# Side-chain substitutions in a minibinder against neocarzinostatin

A surface made of small and aliphatic residues poses a particular chemical problem: it offers little charge to pair with, and many of its polar groups belong to the backbone. The site studied here, on the actinomycete protein neocarzinostatin, was such a surface, formed from loops and adjoining strands. The structures and outcomes below all came from a structural model, and remain plausible predictions that no experiment has checked.

Target sequence: MQRNSVRALCVLGGATAVATALAFPQIAAASPSPSISATPSTGLTDGTVVTATVNGFTAGGTVQVSECAIPSAGLIVCDKSQVARITTDATGSASTTVTARKSFTGYTLDGTQWGPVDCPTVPGGCLIGAVDQPVTVHVGVPISFQ

Starting binder, 77 residues: SIYYYNKAIEKLFKYIEKLLKEKNRPIKIRFIGKGEQIRSLLEFMLEIYFGKNVIILDDDDDVDDDDVVYVDLEGFQ

Predicted starting complex, target first:
Amino acid sequence: MQRNSVRALCVLGGATAVATALAFPQIAAASPSPSISATPSTGLTDGTVVTATVNGFTAGGTVQVSECAIPSAGLIVCDKSQVARITTDATGSASTTVTARKSFTGYTLDGTQWGPVDCPTVPGGCLIGAVDQPVTVHVGVPISFQ
Amino acid sequence: SIYYYNKAIEKLFKYIEKLLKEKNRPIKIRFIGKGEQIRSLLEFMLEIYFGKNVIILDDDDDVDDDDVVYVDLEGFQ
């Protein structure tokens, strides 16, 4: 693949070989992109314990996981009362739990209190978010309440 | 942390809201420039806030330029 990709450079040489067939794929050697999943993520009630799993972060790094929302264009706020601080394993993965709240007081990332979040009414609903430390990556996954 | 909420991100999101009202179809986003940290933040926020109304194009997507918004990541620095 062209980009994923680095690819193809593997065929570098040309050997012939043969065709050497090749263009072997190319296995693109890219690390997986950082990601997060949540189980369960739908049908939640206030107080449901959600298992959040992160993947693709720096191995052995610190990740913070919390419930968040985007209450207005361009603004994310998070619940400070339940920040999980976890360390990823040798593969860059980890799991933790977050107690999902249907409403919470939202704070901007700099720690400033923003105001009340009501998950059923906020645009896009609430989400479970994760950020590494020091910050290079932010990821999130939506959750929804009955 | 300082990239978290700023006027440029707010302006981008409001511009996308305006386009969605005008065009009544999904808006495609293509990022240009360097800015992996801000790109990660914008992708996640766009996907949550706009859902299916925004489609983030990767470098390989070959799309006619209808409704493509080019976002220069260096403009958020």

The binder initially met the target with two helices. From the first, Tyr4 lay against target Ile76 and Leu109, while Tyr5, Ile9 and Phe13 lined the target loop from Ala73 to Leu75. From the second, Gln37 and Leu41 reached target Thr136 and His138, Phe44 and Ile48 lay around target Leu127, and Met45 and Tyr49 met target Ile70 and the loop following it. At each step, a script made substitutions in the running best, and the variant was compared with that design.

## Asparagine in place of Phe13

The first step put asparagine in place of the binder's Phe13, whose ring rested on target Ala73 and Gly74. By the model, the variant was far less likely to bind. No reliable pose emerged, probably because a short amide could not cover this exposed stretch of loop as a flat ring did.

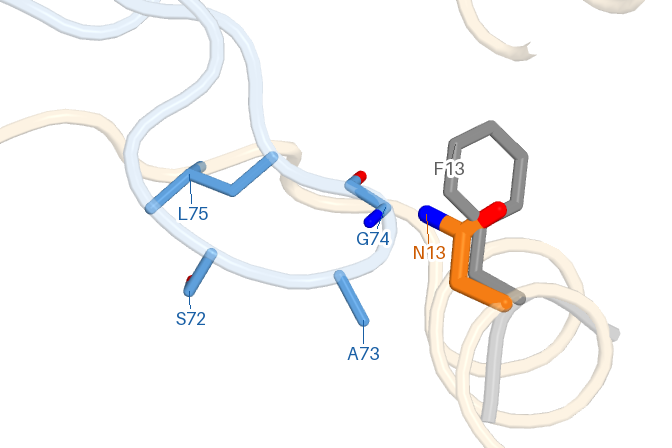
Asparagine in place of Phe13, overlaid on the earlier pose near target Ser72 to Leu75, with the old side chain gray, the new one orange and target residues blue. Only one of the repeated predictions is pictured each time, with dashes for its possible hydrogen bonds; the text counts only contacts that most of the models share.

## Threonine in place of Phe13

Threonine was next tried in place of the same ring over target Ala73 and Gly74. It was expected to hurt greatly, and the complex became uncertain. Its methyl group presumably supplied too little of the lost nonpolar surface.

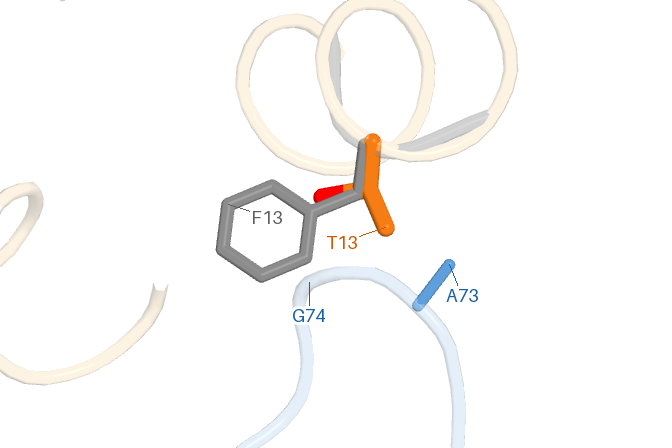
Threonine in place of Phe13, overlaid on the earlier pose beside target Ala73 and Gly74.

## Valine in place of Asp62 and serine in place of Gly75

Two binder loop residues without lasting target contact changed together, Asp62 to valine and Gly75 to serine. The variant was predicted to bind more tightly and became the running best. Neither new residue engaged the target, so contacts did not explain the gain, and neither could be credited alone.

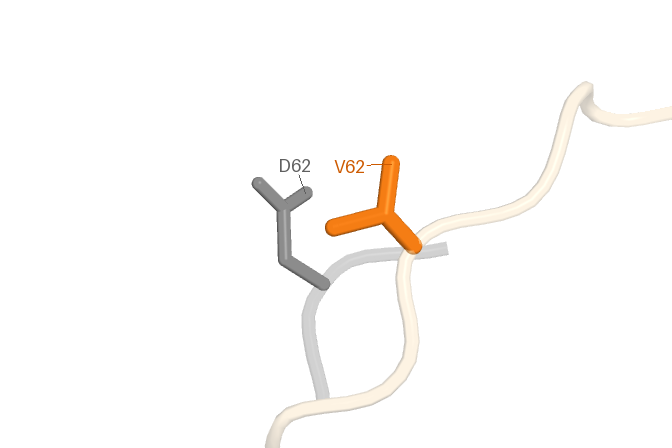
Valine in place of Asp62, with no target residue near enough to draw.

## Leucine in place of Glu10

Leucine replaced Glu10, a first-helix residue that only grazed target Ala73 and Gly74. The model made binding much less likely and could not place the binder with confidence. So faint a contact hardly explained this, although the glutamate may have served the helix or kept the interface rim solvated.

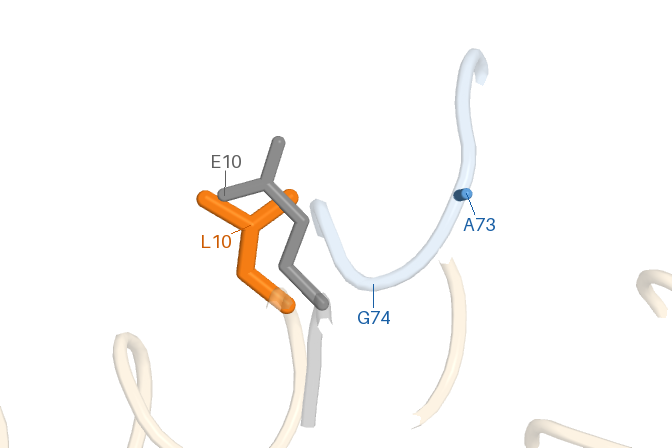
Leucine in place of Glu10, near target Ala73 and Gly74.

## Serine in place of Asn6

Asn6, on the first helix, had no persistent target contact when serine took its place. This substitution was expected to help, and was carried forward. Serine likewise made no steady contact, but the binder shifted on the target, suggesting an indirect effect on how it was seated.

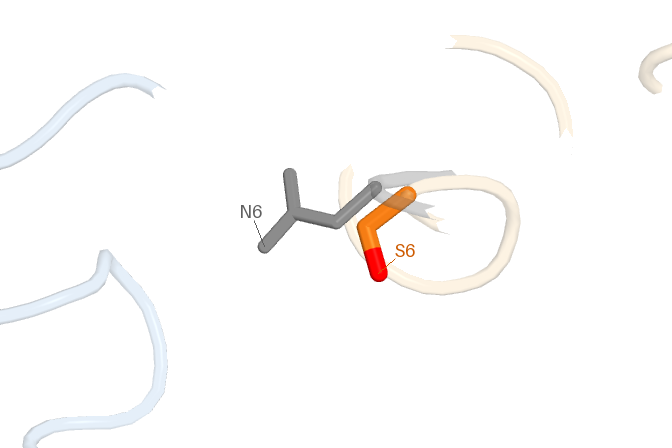
Serine in place of Asn6, with the old binder overlaid on the new pose and no target residue close enough to show.

## Leucine in place of Met45

In the running best, Met45 of the second helix lay against target Ile70 and Gly74. With leucine there, predicted binding was far weaker, and no dependable pose remained. Both residues are hydrophobic, so shape was the likely cause: methionine is slender and flexible, whereas leucine branches.

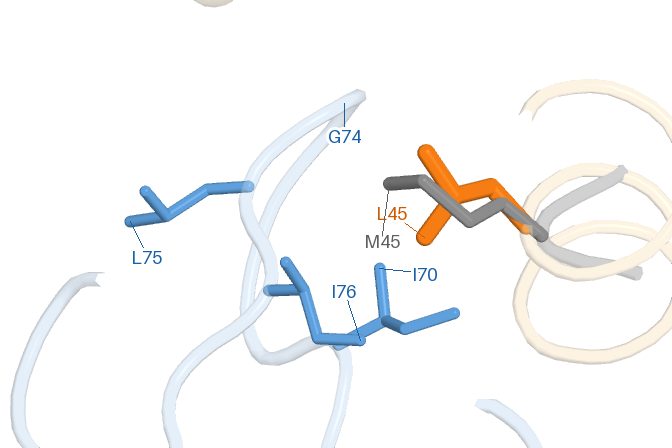
Leucine in place of Met45, overlaid on the earlier pose by target Ile70, Gly74, Leu75 and Ile76.

## Lysine in place of Tyr49

Lysine replaced the binder's Tyr49, which contacted target Ile70, Ser72, Ala73 and Pro123 and hydrogen-bonded to the Ala73 backbone. A large loss of affinity was predicted. The variant found no convincing placement; lysine can donate hydrogen bonds, but it probably fitted poorly where a rigid, uncharged ring had lain.

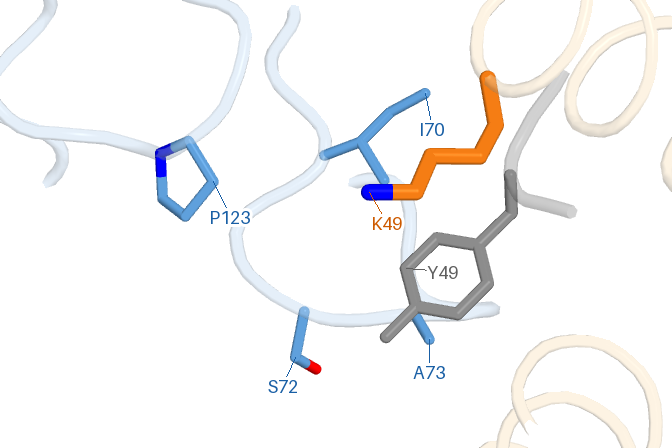
Lysine in place of Tyr49, among target Ile70, Ser72, Ala73 and Pro123.

## Arginine in place of Tyr49 and glycine in place of Lys52

Arginine took over Tyr49's position between target Ala73 and Pro123, while glycine replaced Lys52, a binder loop residue with no stable target contact. Together they were expected to hurt severely, leaving the pose unresolved. The lysine result pointed toward loss of the tyrosine, though added loop flexibility could have contributed.

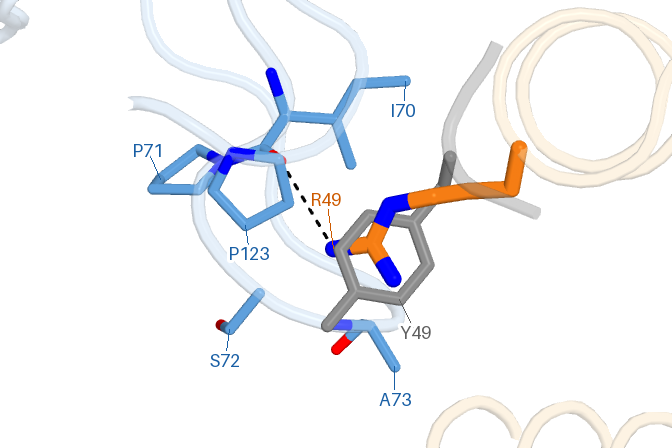
Arginine in place of Tyr49, near target Ile70 to Ala73 and Pro123.

## Tyrosine in place of Phe13

Tyrosine in place of Phe13 added a hydroxyl to the ring covering target Ala73 and Gly74. This variant was far less likely to bind, by the model, and had no trustworthy pose. Aromaticity alone was thus insufficient. With the asparagine and threonine results, this suggested a need for a large, wholly nonpolar side chain.

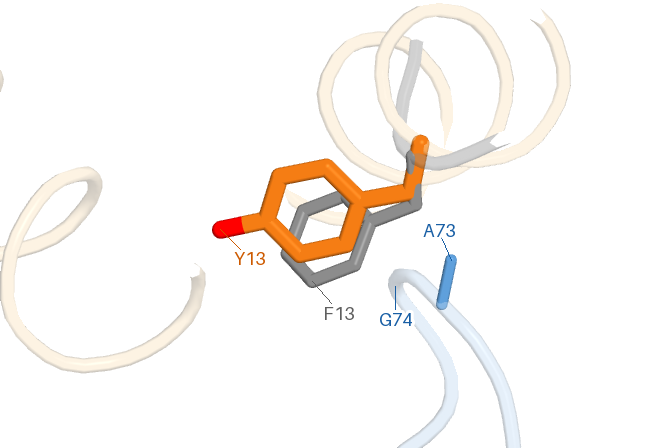
Tyrosine in place of Phe13, beside target Ala73 and Gly74.

## Isoleucine in place of Met45 and leucine in place of Glu47

This step put isoleucine in place of Met45, the neighbor of target Ile70 and Gly74, and leucine in place of Glu47, which had no regular target contact. The pair was predicted to bind much more weakly, without a settled pose. Branching at position 45 was again a plausible cause, but the two effects could not be separated.

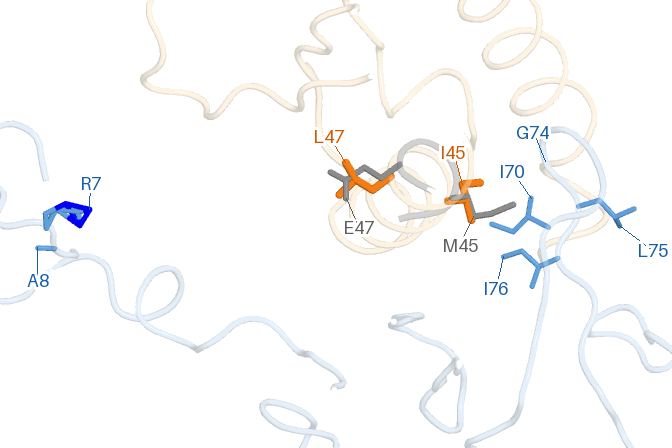
Isoleucine in place of Met45 and leucine in place of Glu47, with target residues including Ile70, Gly74, Leu75 and Ile76.

## Glutamine in place of Glu17 and arginine in place of Tyr49

Glutamine replaced Glu17, which brushed target Ala73, and arginine replaced Tyr49, which hydrogen-bonded to that residue's backbone. The modelled likelihood of binding fell sharply, and no clear complex formed. Every variant lacking Tyr49 had behaved this way, making its loss the likelier cause, although glutamine was never tested alone.

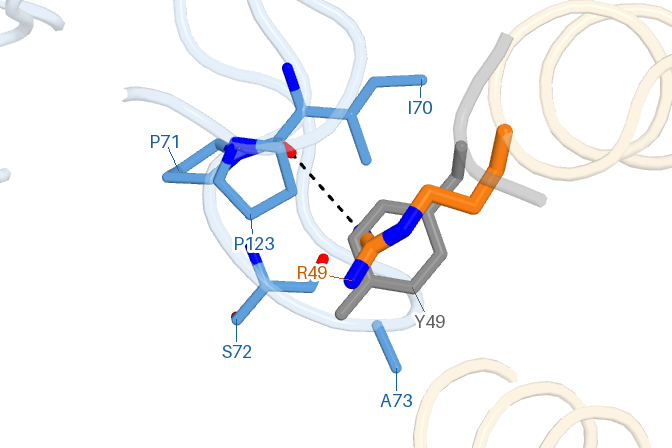
Arginine in place of Tyr49, shown with target Ile70, Pro71, Ser72, Ala73 and Pro123.

## Asparagine in place of Tyr3 and leucine in place of Met45

Asparagine in place of Tyr3, a first-helix residue without lasting target contact, was combined with leucine in place of Met45, over target Ile70 and Gly74. Far weaker binding was predicted, with no secure pose. Leucine alone had done the same, so the asparagine offered no rescue and its own effect remained unknown.

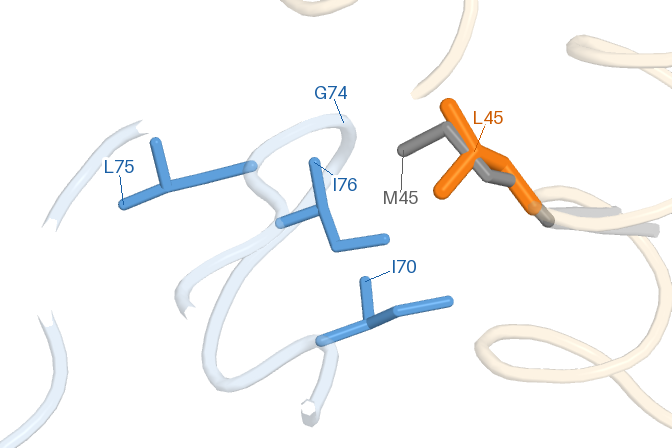
Leucine in place of Met45, overlaid on the earlier pose near target Ile70 and Gly74 to Ile76.

## Arginine in place of Tyr3

Tyr3, still not steadily touching the target, was next changed alone to arginine. The substitution was expected to hurt. Arginine gained no consistent contact and the pose moved, so any cost was probably indirect.

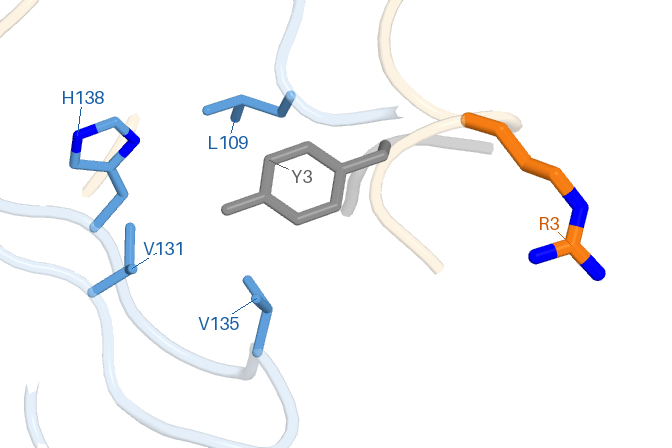
Arginine in place of Tyr3, with target Leu109, Val131, Val135 and His138.

## Serine in place of Ile9

Serine replaced the binder's Ile9, which rested on target Gly74. By the model, binding became much less likely, and the binder's placement was uncertain. Glycine has no side chain to offer, so close packing there probably depended on nonpolar bulk from the binder, which serine lacked.

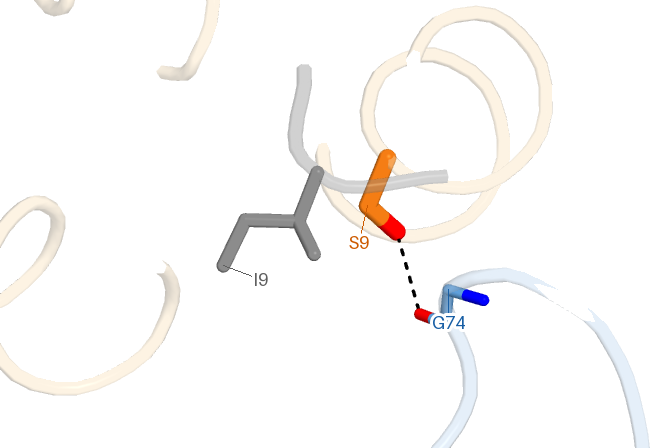
Serine in place of Ile9, beside target Gly74.

## Glutamate in place of Gln37

Gln37, on the second helix, leaned on target Thr136, and glutamate in its place added a charge with little change in shape. The variant was predicted to bind more tightly and became the running best. Glu37 reached both Val135 and Thr136, while the binder's Ser40 gained contact with target Val137 and His138 and a hydrogen bond to the His138 backbone. No salt bridge appeared, so closer seating along this strand was the likelier explanation.

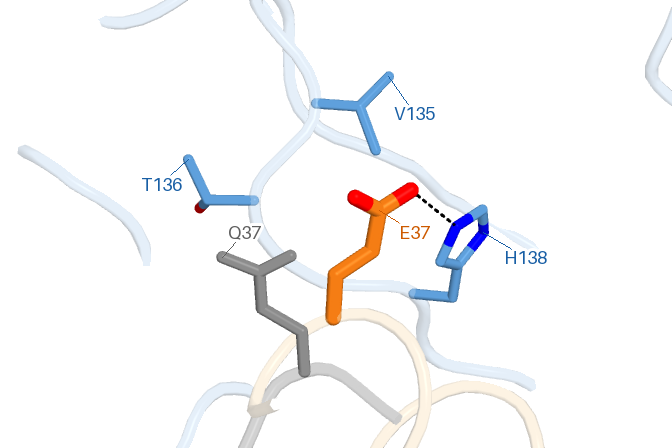
Glutamate in place of Gln37, near target Val135, Thr136 and His138.

## Asparagine in place of Glu37

Asparagine then replaced Glu37, which lay against target Val135 and Thr136. This design was less likely to bind, by the model. Asn37 hydrogen-bonded to the Thr136 backbone and touched Val137, but the pose shifted and Ser40 lost its new interactions. The shorter side chain apparently won its own bond at the expense of a better arrangement nearby.

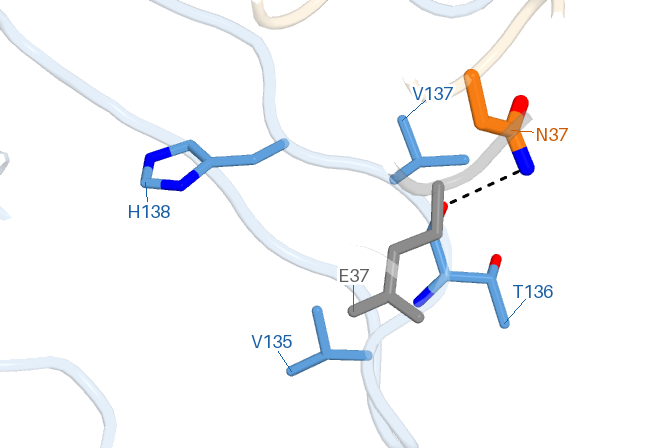
Asparagine in place of Glu37, alongside target Val135 to His138.

## Arginine in place of Ser40 and phenylalanine in place of Met45

Arginine replaced Ser40, which met target Val137 and His138, and phenylalanine replaced Met45, now touching target Ile70, Gly74 and Ile76. The combination was expected to hurt greatly. No credible pose was found; either bulkier residue might have crowded the interface, and neither was tried separately.

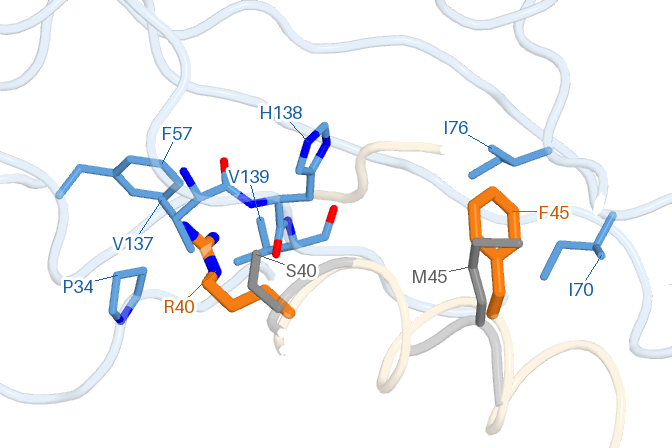
Arginine in place of Ser40 and phenylalanine in place of Met45, overlaid on the earlier pose with target residues including Ile70, Ile76, Val137 and His138.

## Leucine in place of Phe44

Leucine took the place of the binder's Phe44, which spanned target Ile76, Leu127, His138, Val139 and Gly140. Predicted binding was essentially unchanged, and the running best kept phenylalanine. Leu44 retained Leu127, Val139 and Gly140, while binder Leu41 picked up target Ile76 and Met45 reached target Leu75. These neighbors may have compensated for the smaller side chain.

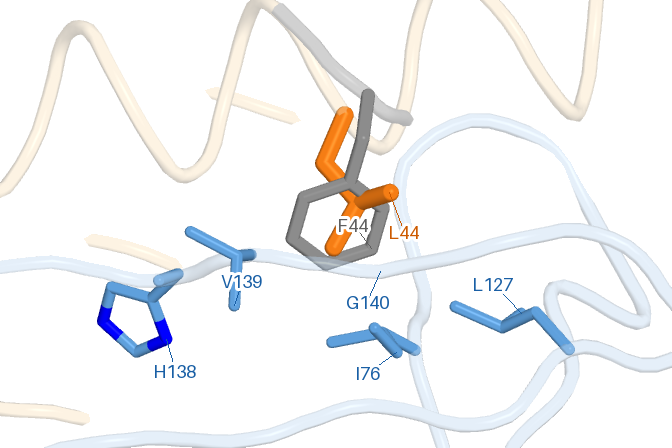
Leucine in place of Phe44, among target Ile76, Leu127 and His138 to Gly140.

## Histidine in place of Glu36

Histidine replaced Glu36, a second-helix residue that just skimmed target Thr136. The change was expected neither to help nor to hurt, and was not retained. His36 only grazed Thr136 and Val137, consistent with a peripheral position.

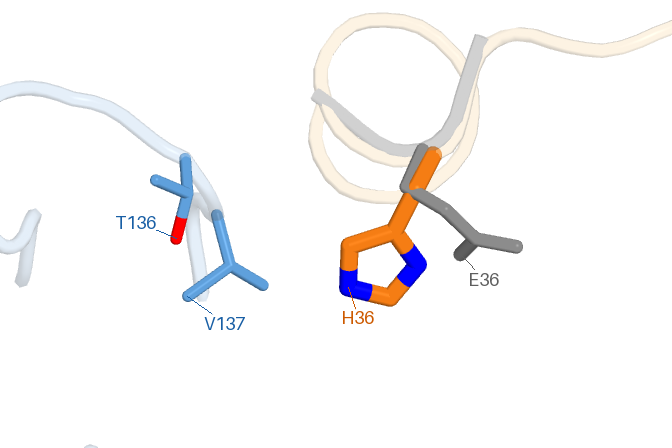
Histidine in place of Glu36, near target Thr136 and Val137.

## The resulting design

The best design overall carried serine in place of Asn6, glutamate in place of Gln37, valine in place of Asp62 and serine in place of Gly75. By the model, it was far more likely to bind than the starting design, and its interface was confidently predicted. Binder Ile2 now met target Leu109, while Tyr4 and Tyr5 no longer made steady contacts.

Final sequence: SIYYYSKAIEKLFKYIEKLLKEKNRPIKIRFIGKGEEIRSLLEFMLEIYFGKNVIILDDDDVVDDDDVVYVDLESFQ

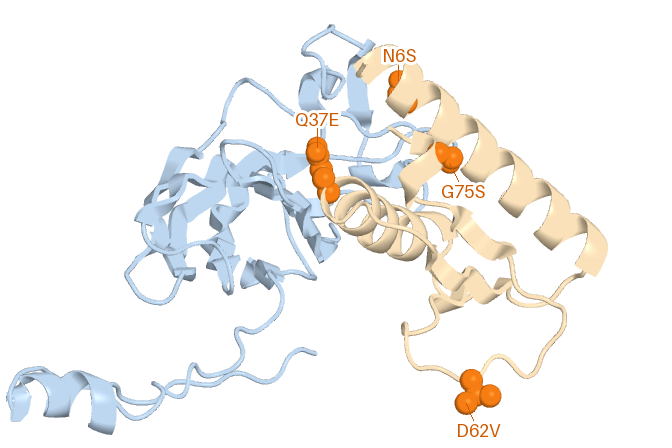
The final complex, with the target pale blue, the binder pale orange and side chains differing from the start as orange spheres.

## What the predictions favored at this site

The predictions favored close nonpolar cover of the target loop from Ile70 to Ile76. On the binder, this meant isoleucine at position 9, phenylalanine at 13, unbranched methionine at 45 and tyrosine at 49, the last combining ring packing with a hydrogen bond to the target's Ala73 backbone. Around target Leu127, position 44 accepted phenylalanine or leucine, flanked by Leu41 and Ile48, which were never varied. Along target Val135 to His138, the model preferred glutamate at 37, with Ser40 bonded to the backbone.

The changes to avoid, by these predictions, were polar groups at binder positions 9 and 13, branching at 45, a positive charge at 3 or 49, leucine at 10 and the shorter asparagine at 37. The computed gains came from the edge of the interface and from positions outside it, with the loop-covering residues left intact.